# Shaping a minibinder for HypA

The starting design is a 63-residue minibinder that sits against a strand and a helix of the hydrogenase maturation factor HypA, from unclassified Bacteroidota.

Target sequence: MHELSIVTNILDTIEENAISHNATIVHEIELEVGELAGVEFDALEFAMEHAPKSELLKNVKFNILKVKPIAKCQICQFEFETSEYASDCPKCKSFKTEIIKGNELKIKSFKMD

Starting binder: GPYIAEEVDDFEELLEETEVIGERYDEENDLYEIELIDKNGEPFYAYTFDPDDPNSWWLLRPQ

Modelled complex:
């Protein structure tokens, strides 16, 4: 499952970081997940619950910060909310726009002891 | 005590807003660590596994 592989990679990253600081437990993981990141949020939450976890991560809690898509016009620099990967600038009508937020899937922070 | 590790969004800005007071390399973990002082004089740490990538840095703070 796509979302299970994503969660497994996140947990591996967190574990490597935590071990390098001699942590014995990770309490919380905060993720930033864009609405255009190509993941199903319900499937992601299911994967977070059921992914295999080491002793370090046994009782970890996930917090997902959903990020709304924002595009920026490359001609007039106008920033606007969008629901699509490609959309014309509402101000100048240029098709030269670029997504600047809302396509990320990353670890924002985690808490450990 | 408890710690928070937090991704650094803009490492150049971090360096402009703080003072680096120490650096070390953890050979066992291949980890590069710097000690920083914020505007209030409070120490905290940043670390990376790849010091040549400015997007790879993390902050480490006590909670």
């Amino acid at each position: 499952m796509h979302e299970l592989s994503i969660v497994t990679n996140i947990l591996d990253t967190i574990e490597e970081n935590a071990i390098s600081h001699n942590a014995t437990i990770v309490h919380e993981i905060e993720l930033e997940v864009g609405e255009l990141a190509g993941v199903e949020f319900d499937a992601l939450e299911f994967a977070m619950e059921h992914a295999p976890k080491s002793e370090l991560l046994k009782n970890v809690k996930f917090n997902i910060l959903k990020v709304k898509p924002i595009a920026k016009c490359q001609i007039c620099q106008f920033e606007f909310e969008t629901s699509e990967y490609a959309s014309d600038c509402p101000k100048c009508k240029s098709f030269k726009t670029e997504i600047i937020k809302g396509n990320e899937l990353k670890i924002k922070s985690f808490k450990m002891d | 005590g408890p710690y928070i590790a937090e991704e650094v969004d803009d490492f150049e800005e971090l360096l402009e807003e703080t003072e680096v007071i120490g650096e070390r390399y953890d050979e066992e973990n291949d980890l590069y660590e710097i000690e920083l002082i914020d505007k209030n004089g409070e120490p905290f740490y940043a670390y990376t596994f790849d010091p040549d990538d400015p997007n790879s840095w993390w902050l480490l703070r006590p909670q």

The binder's first strand pairs with the target's, with backbone hydrogen bonds from Y3, A5 and E7 to target M112, F110 and K108. Binder N29, Y47, F49 and L60 meet the target helix around N17, S20 and H21, while binder W58 rests against target I107 and F110.

All structures and binding outcomes here come from computation, not measurement. Each variant mutates the template, meaning the leading binder at that point, and is compared with it.

## 1. What does N29->S do in a binder loop?

Result: Predicted binding is about unchanged, and the template stays. N29 touches target S20 and hydrogen-bonds to its backbone, whereas the shorter serine makes no lasting contact. That bond appears dispensable here.

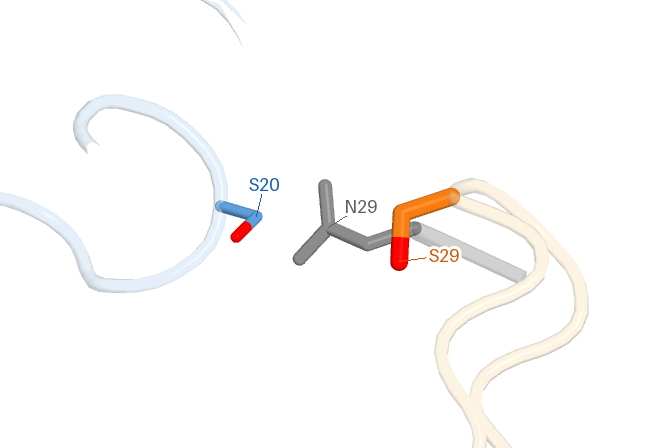
N29->S is shown near target S20, with the old side chain gray, the new one orange and target residues blue. Dashes in these pictures mark polar contacts in a single prediction; the discussion ignores those that don't recur across predictions.

## 2. How does Y47->A fare on the fourth strand?

Result: The predicted effect is strongly negative, so tyrosine stays. Y47 hydrogen-bonds to target N17 and lies against N17 and H21. With alanine, no reliable bound arrangement emerges, suggesting that the large side chain helps seat the binder.

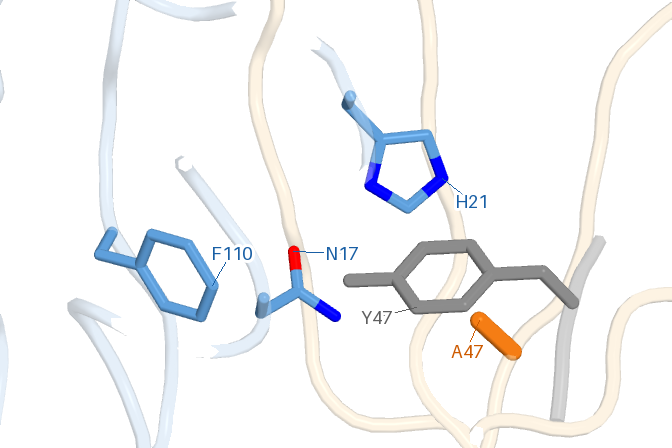
Y47->A is shown with target N17, H21 and F110.

## 3. What follows from F49->Y in a loop?

Result: The variant comes out far behind in the prediction and is dropped. F49 leans on target N17 and S20. Tyrosine adds only a hydroxyl, yet the binder's placement becomes uncertain, perhaps because there is little room for it.

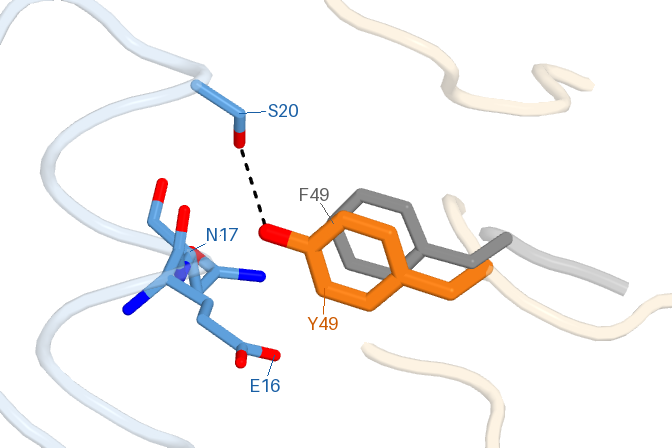
F49->Y is shown with target E16, N17 and S20.

## 4. What about F49->W?

Result: Predicted binding is weaker, so the template holds. Tryptophan keeps the contact with target N17 but loses S20. Its broad double ring may fit this patch of helix poorly.

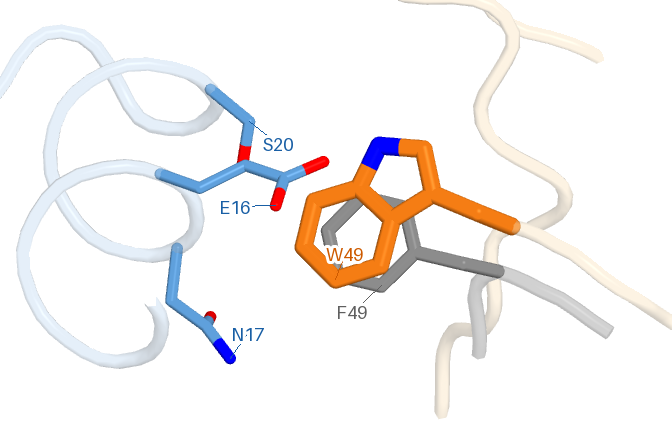
F49->W is shown with target E16, N17 and S20.

## 5. How does L60->E play out on the fifth strand?

Result: The mutation is computed to be highly unfavorable and is discarded. L60 offers a nonpolar surface to target H21, and with glutamate the complex cannot be placed reliably. The cost of burying a charge is a plausible cause.

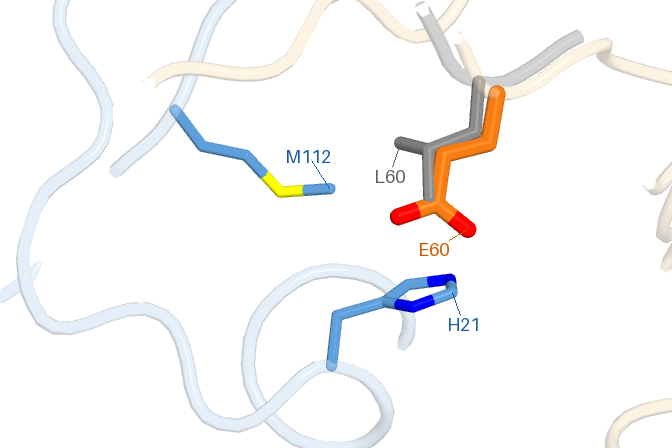
L60->E is shown with target H21 and M112.

## 6. What happens with Y47->S?

Result: The predicted effect is negative, and Y47 remains. Serine hydrogen-bonds to target H21 but gives up tyrosine's ring contacts and its bond to N17. Elsewhere, binder E6 loses touch with target S109, and binder E7 loses its backbone bond to K108. A small polar group seems a poor substitute for the ring.

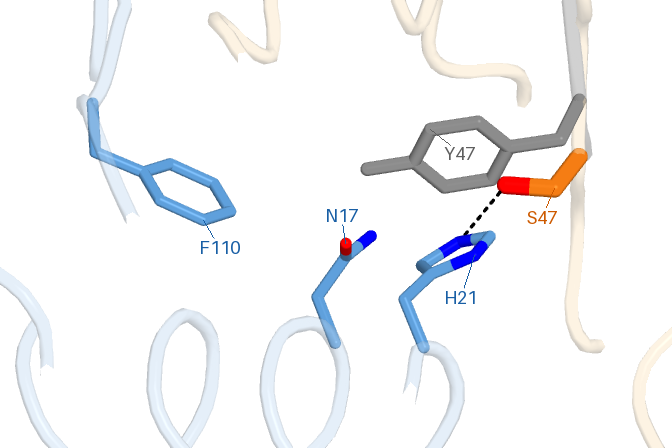
Y47->S is shown with target N17, H21 and F110.

## 7. What do Y3->L and E7->H do together on the first strand?

Result: Predicted binding is much stronger, and this variant becomes the template. Like tyrosine, L3 lies against target M112 and bonds to its backbone. H7 keeps the backbone bond to target K108 but lacks glutamate's contact with K106. Leucine suits methionine's nonpolar side chain, but these contacts do not explain the gain, and neither mutation can be credited alone.

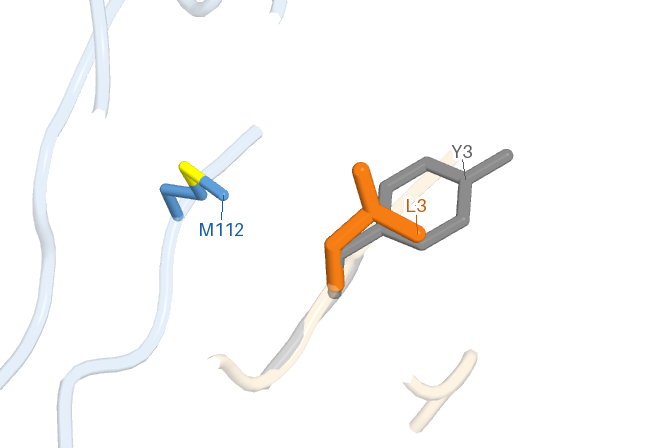
Y3->L is shown with target M112.

## 8. How does A5->E fare on the same strand?

Result: It falls far behind in the prediction, so alanine stays. Glutamate preserves the backbone bond and contact with target F110 and also reaches M112, while binder Q63 loses contact with target K111. A charged group probably sits badly between phenylalanine and methionine.

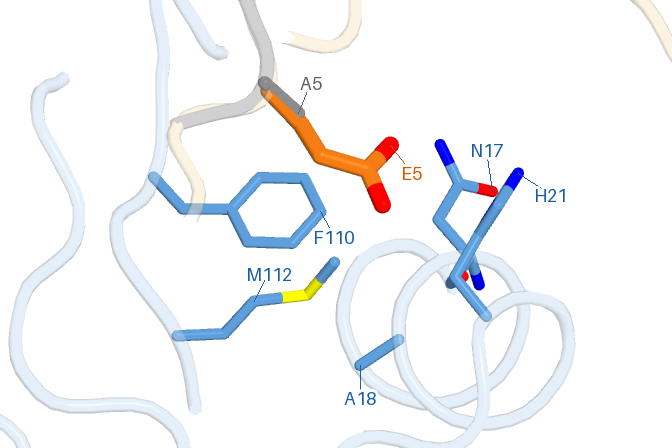
A5->E is shown with target N17, A18, H21, F110 and M112.

## 9. What is the effect of the neighboring E6->D?

Result: The change is computed to be unfavorable and is not kept. E6 rests against target S109, whereas aspartate only grazes K108 and S109. The charge is the same, so shorter reach or aspartate's poor fit to strands may be responsible.

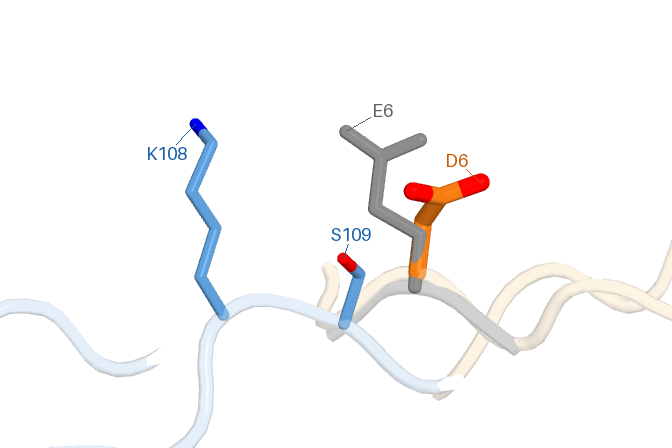
E6->D is shown with target K108 and S109.

## 10. What does L31->K do on the third strand?

Result: The predicted effect is positive, and K31 enters the template. Leucine only brushes target S20 and H21. Lysine lies along both and hydrogen-bonds to each, including the S20 backbone, while binder Y47 gains a bond to H21. A long chain with a hydrogen-donating tip seems well matched to this polar helix end.

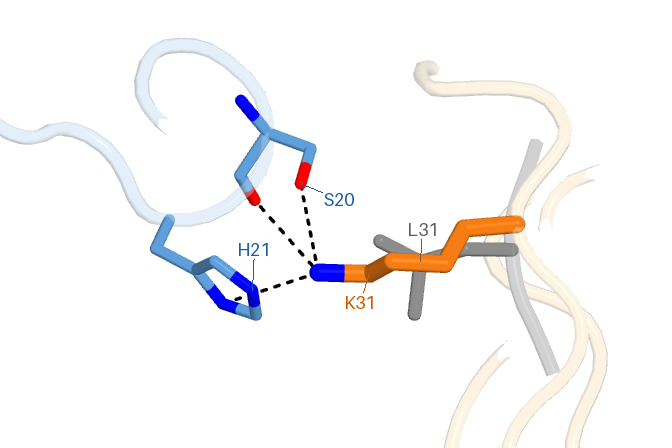
L31->K is shown with target S20 and H21.

## 11. How does D9->N fare in the loop after the first strand?

Result: The prediction is essentially level, and D9 stays. Aspartate forms a salt bridge with target K106 but sits near the similarly charged target E32. Asparagine hydrogen-bonds to K106 instead, so lost attraction and relieved repulsion may cancel.

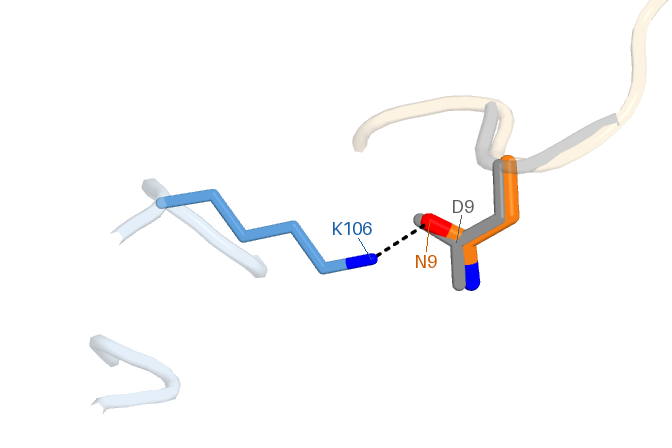
D9->N is shown with target K106.

## 12. What follows from the charge reversal E6->R?

Result: The predicted effect is neutral, leaving the template as it is. Arginine keeps the contact with target S109, although its positive charge comes near target K108. Charge seems to matter little at this position.

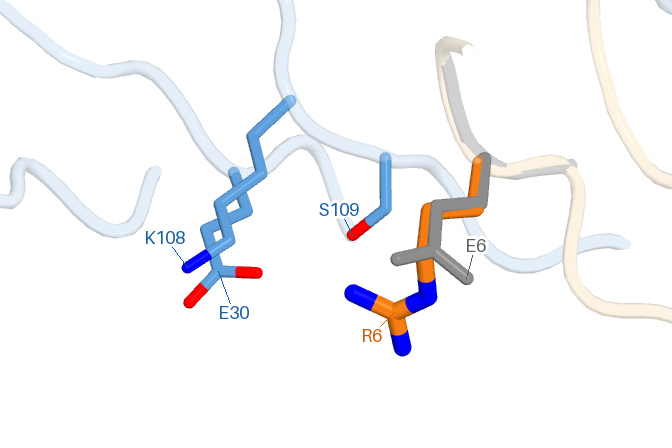
E6->R is shown with target E30, K108 and S109.

## 13. What happens with F49->L?

Result: This variant comes out ahead in the prediction and becomes the template. Leucine contacts target E16 and N17, where phenylalanine met N17 and S20. Binder W58 gains a hydrogen bond to target N17, while binder K31 loses one bond to S20 and Y47 loses its bond to H21. Together with the tyrosine and tryptophan variants, this suggests a site suited to a compact nonpolar group.

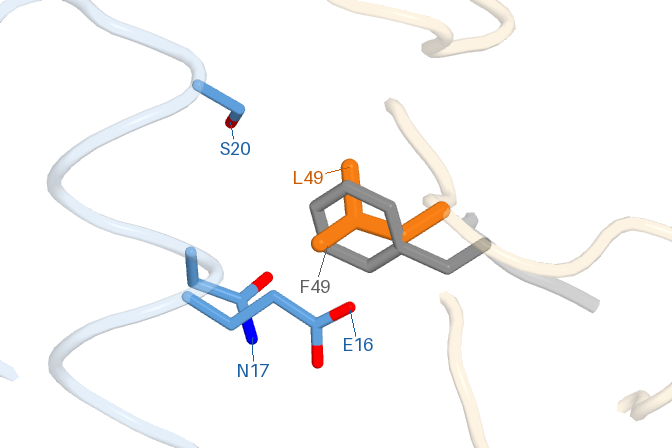
F49->L is shown with target E16, N17 and S20.

## 14. How do N29->T and K31->W fare as a pair?

Result: Predicted binding is much weaker, and neither is kept. T29 lacks asparagine's hold on target S20. W31 still touches target H21 but loses S20 and lysine's hydrogen bonds. Since serine at 29 is tolerated, losing lysine is the likelier cause, though the pair does not isolate it.

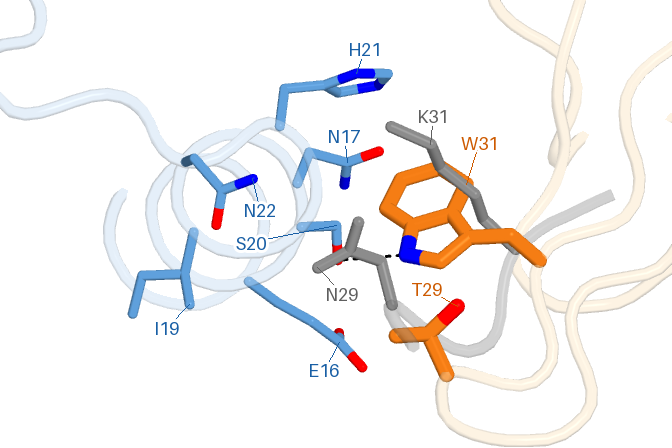
K31->W and N29->T are shown with target E16, N17, I19, S20, H21 and N22.

## 15. What do L3->I and A5->G do together?

Result: The pair is computed to be unfavorable, so the template stands. I3 keeps leucine's contacts with target M112, and binder P2 now touches target K111. G5 retains the backbone bond to target F110 but has no methyl to set against it. That loss, or glycine's flexibility, could explain the drop, but isoleucine may contribute.

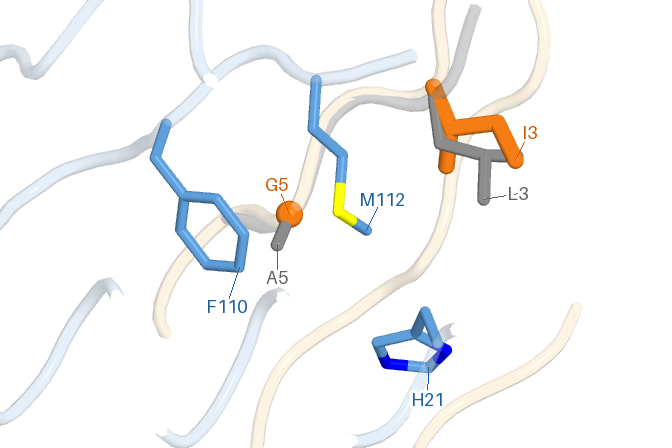
L3->I and A5->G are shown with target H21, F110 and M112.

## 16. What about E6->Q?

Result: Predicted binding hardly moves, and E6 remains. Glutamine only skims target K108 and S109, much as aspartate does, so the looser S109 contact cannot by itself explain aspartate's penalty. Side-chain length or strand preference fits all three substitutions better.

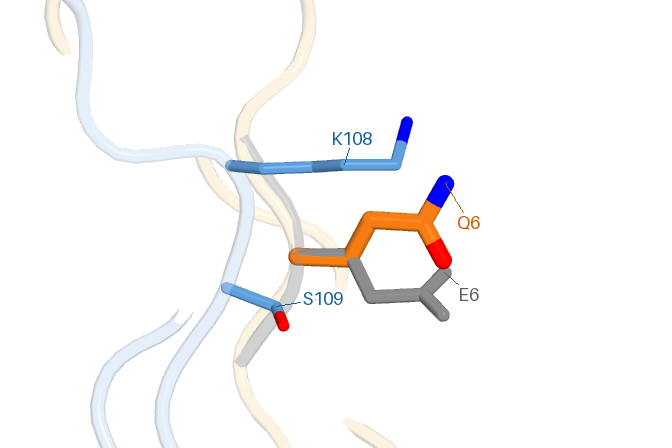
E6->Q is shown with target K108 and S109.

## 17. How do D9->Q and Y47->F play out together?

Result: The variant comes out behind in the prediction and is set aside. Q9 trades the salt bridge to target K106 for a hydrogen bond. F47 still lies against target N17 and H21 but cannot bond to N17. Because asparagine at 9 is neutral, the missing hydroxyl is the stronger suspect, though it is not tested alone.

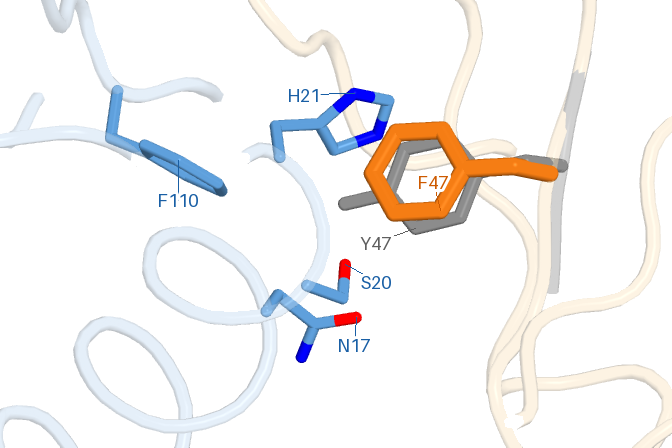
Y47->F is shown with target N17, S20, H21 and F110.

## 18. What does A5->E do in the current template?

Result: The predicted effect is strongly negative again, and A5 stays. Glutamate keeps the F110 contacts, reaches target M112 and now hydrogen-bonds to target H21. Binder P2 gains contact with target K111, but binder K31 no longer lies snugly against S20 and H21. The extra bond apparently cannot offset a bulky charge in this nonpolar spot.

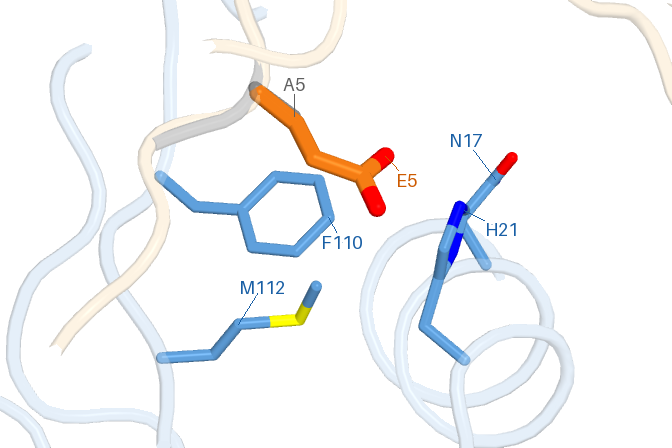
A5->E is shown with target N17, H21, F110 and M112.

## What this target wants from a binder

The best design is variant 13, carrying Y3->L, E7->H, L31->K and F49->L. It comes out far ahead of the start in the prediction, with a confidently modelled interface.

Final binder: GPLIAEHVDDFEELLEETEVIGERYDEENDKYEIELIDKNGEPFYAYTLDPDDPNSWWLLRPQ

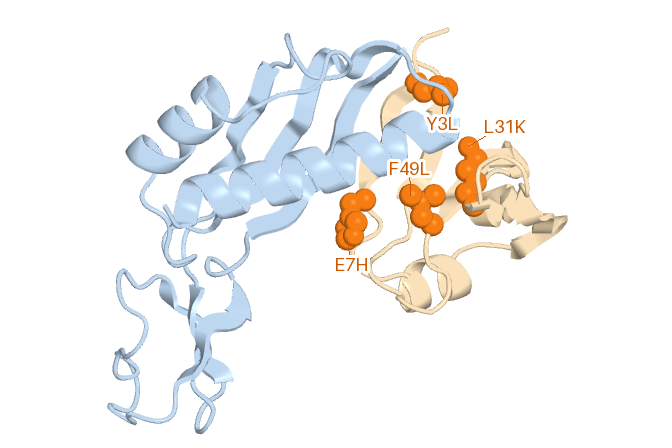
The final complex shows the target in pale blue, the binder in pale orange and the side chains that differ from the start as orange spheres.

Along the target strand, the predictions favor backbone pairing from binder positions 3, 5 and 7 to M112, F110 and K108. Leucine at 3 and histidine at 7 are favored as a pair, with a small nonpolar alanine at 5. Position 6 accepts longer polar side chains of either charge or none, and position 9 accepts aspartate or asparagine.

At the target helix, they favor lysine at binder position 31 to bond with S20 and H21, tyrosine at 47 against N17 and H21, and leucine at both 49 and 60. Binder W58 links the helix and strand, though it is never varied.

The predictions argue against glutamate at 5 or 60, aspartate at 6, small residues at 47, and tyrosine or tryptophan at 49. Glycine at 5, tryptophan at 31 and phenylalanine at 47 are also suspect, but each appears only alongside another mutation.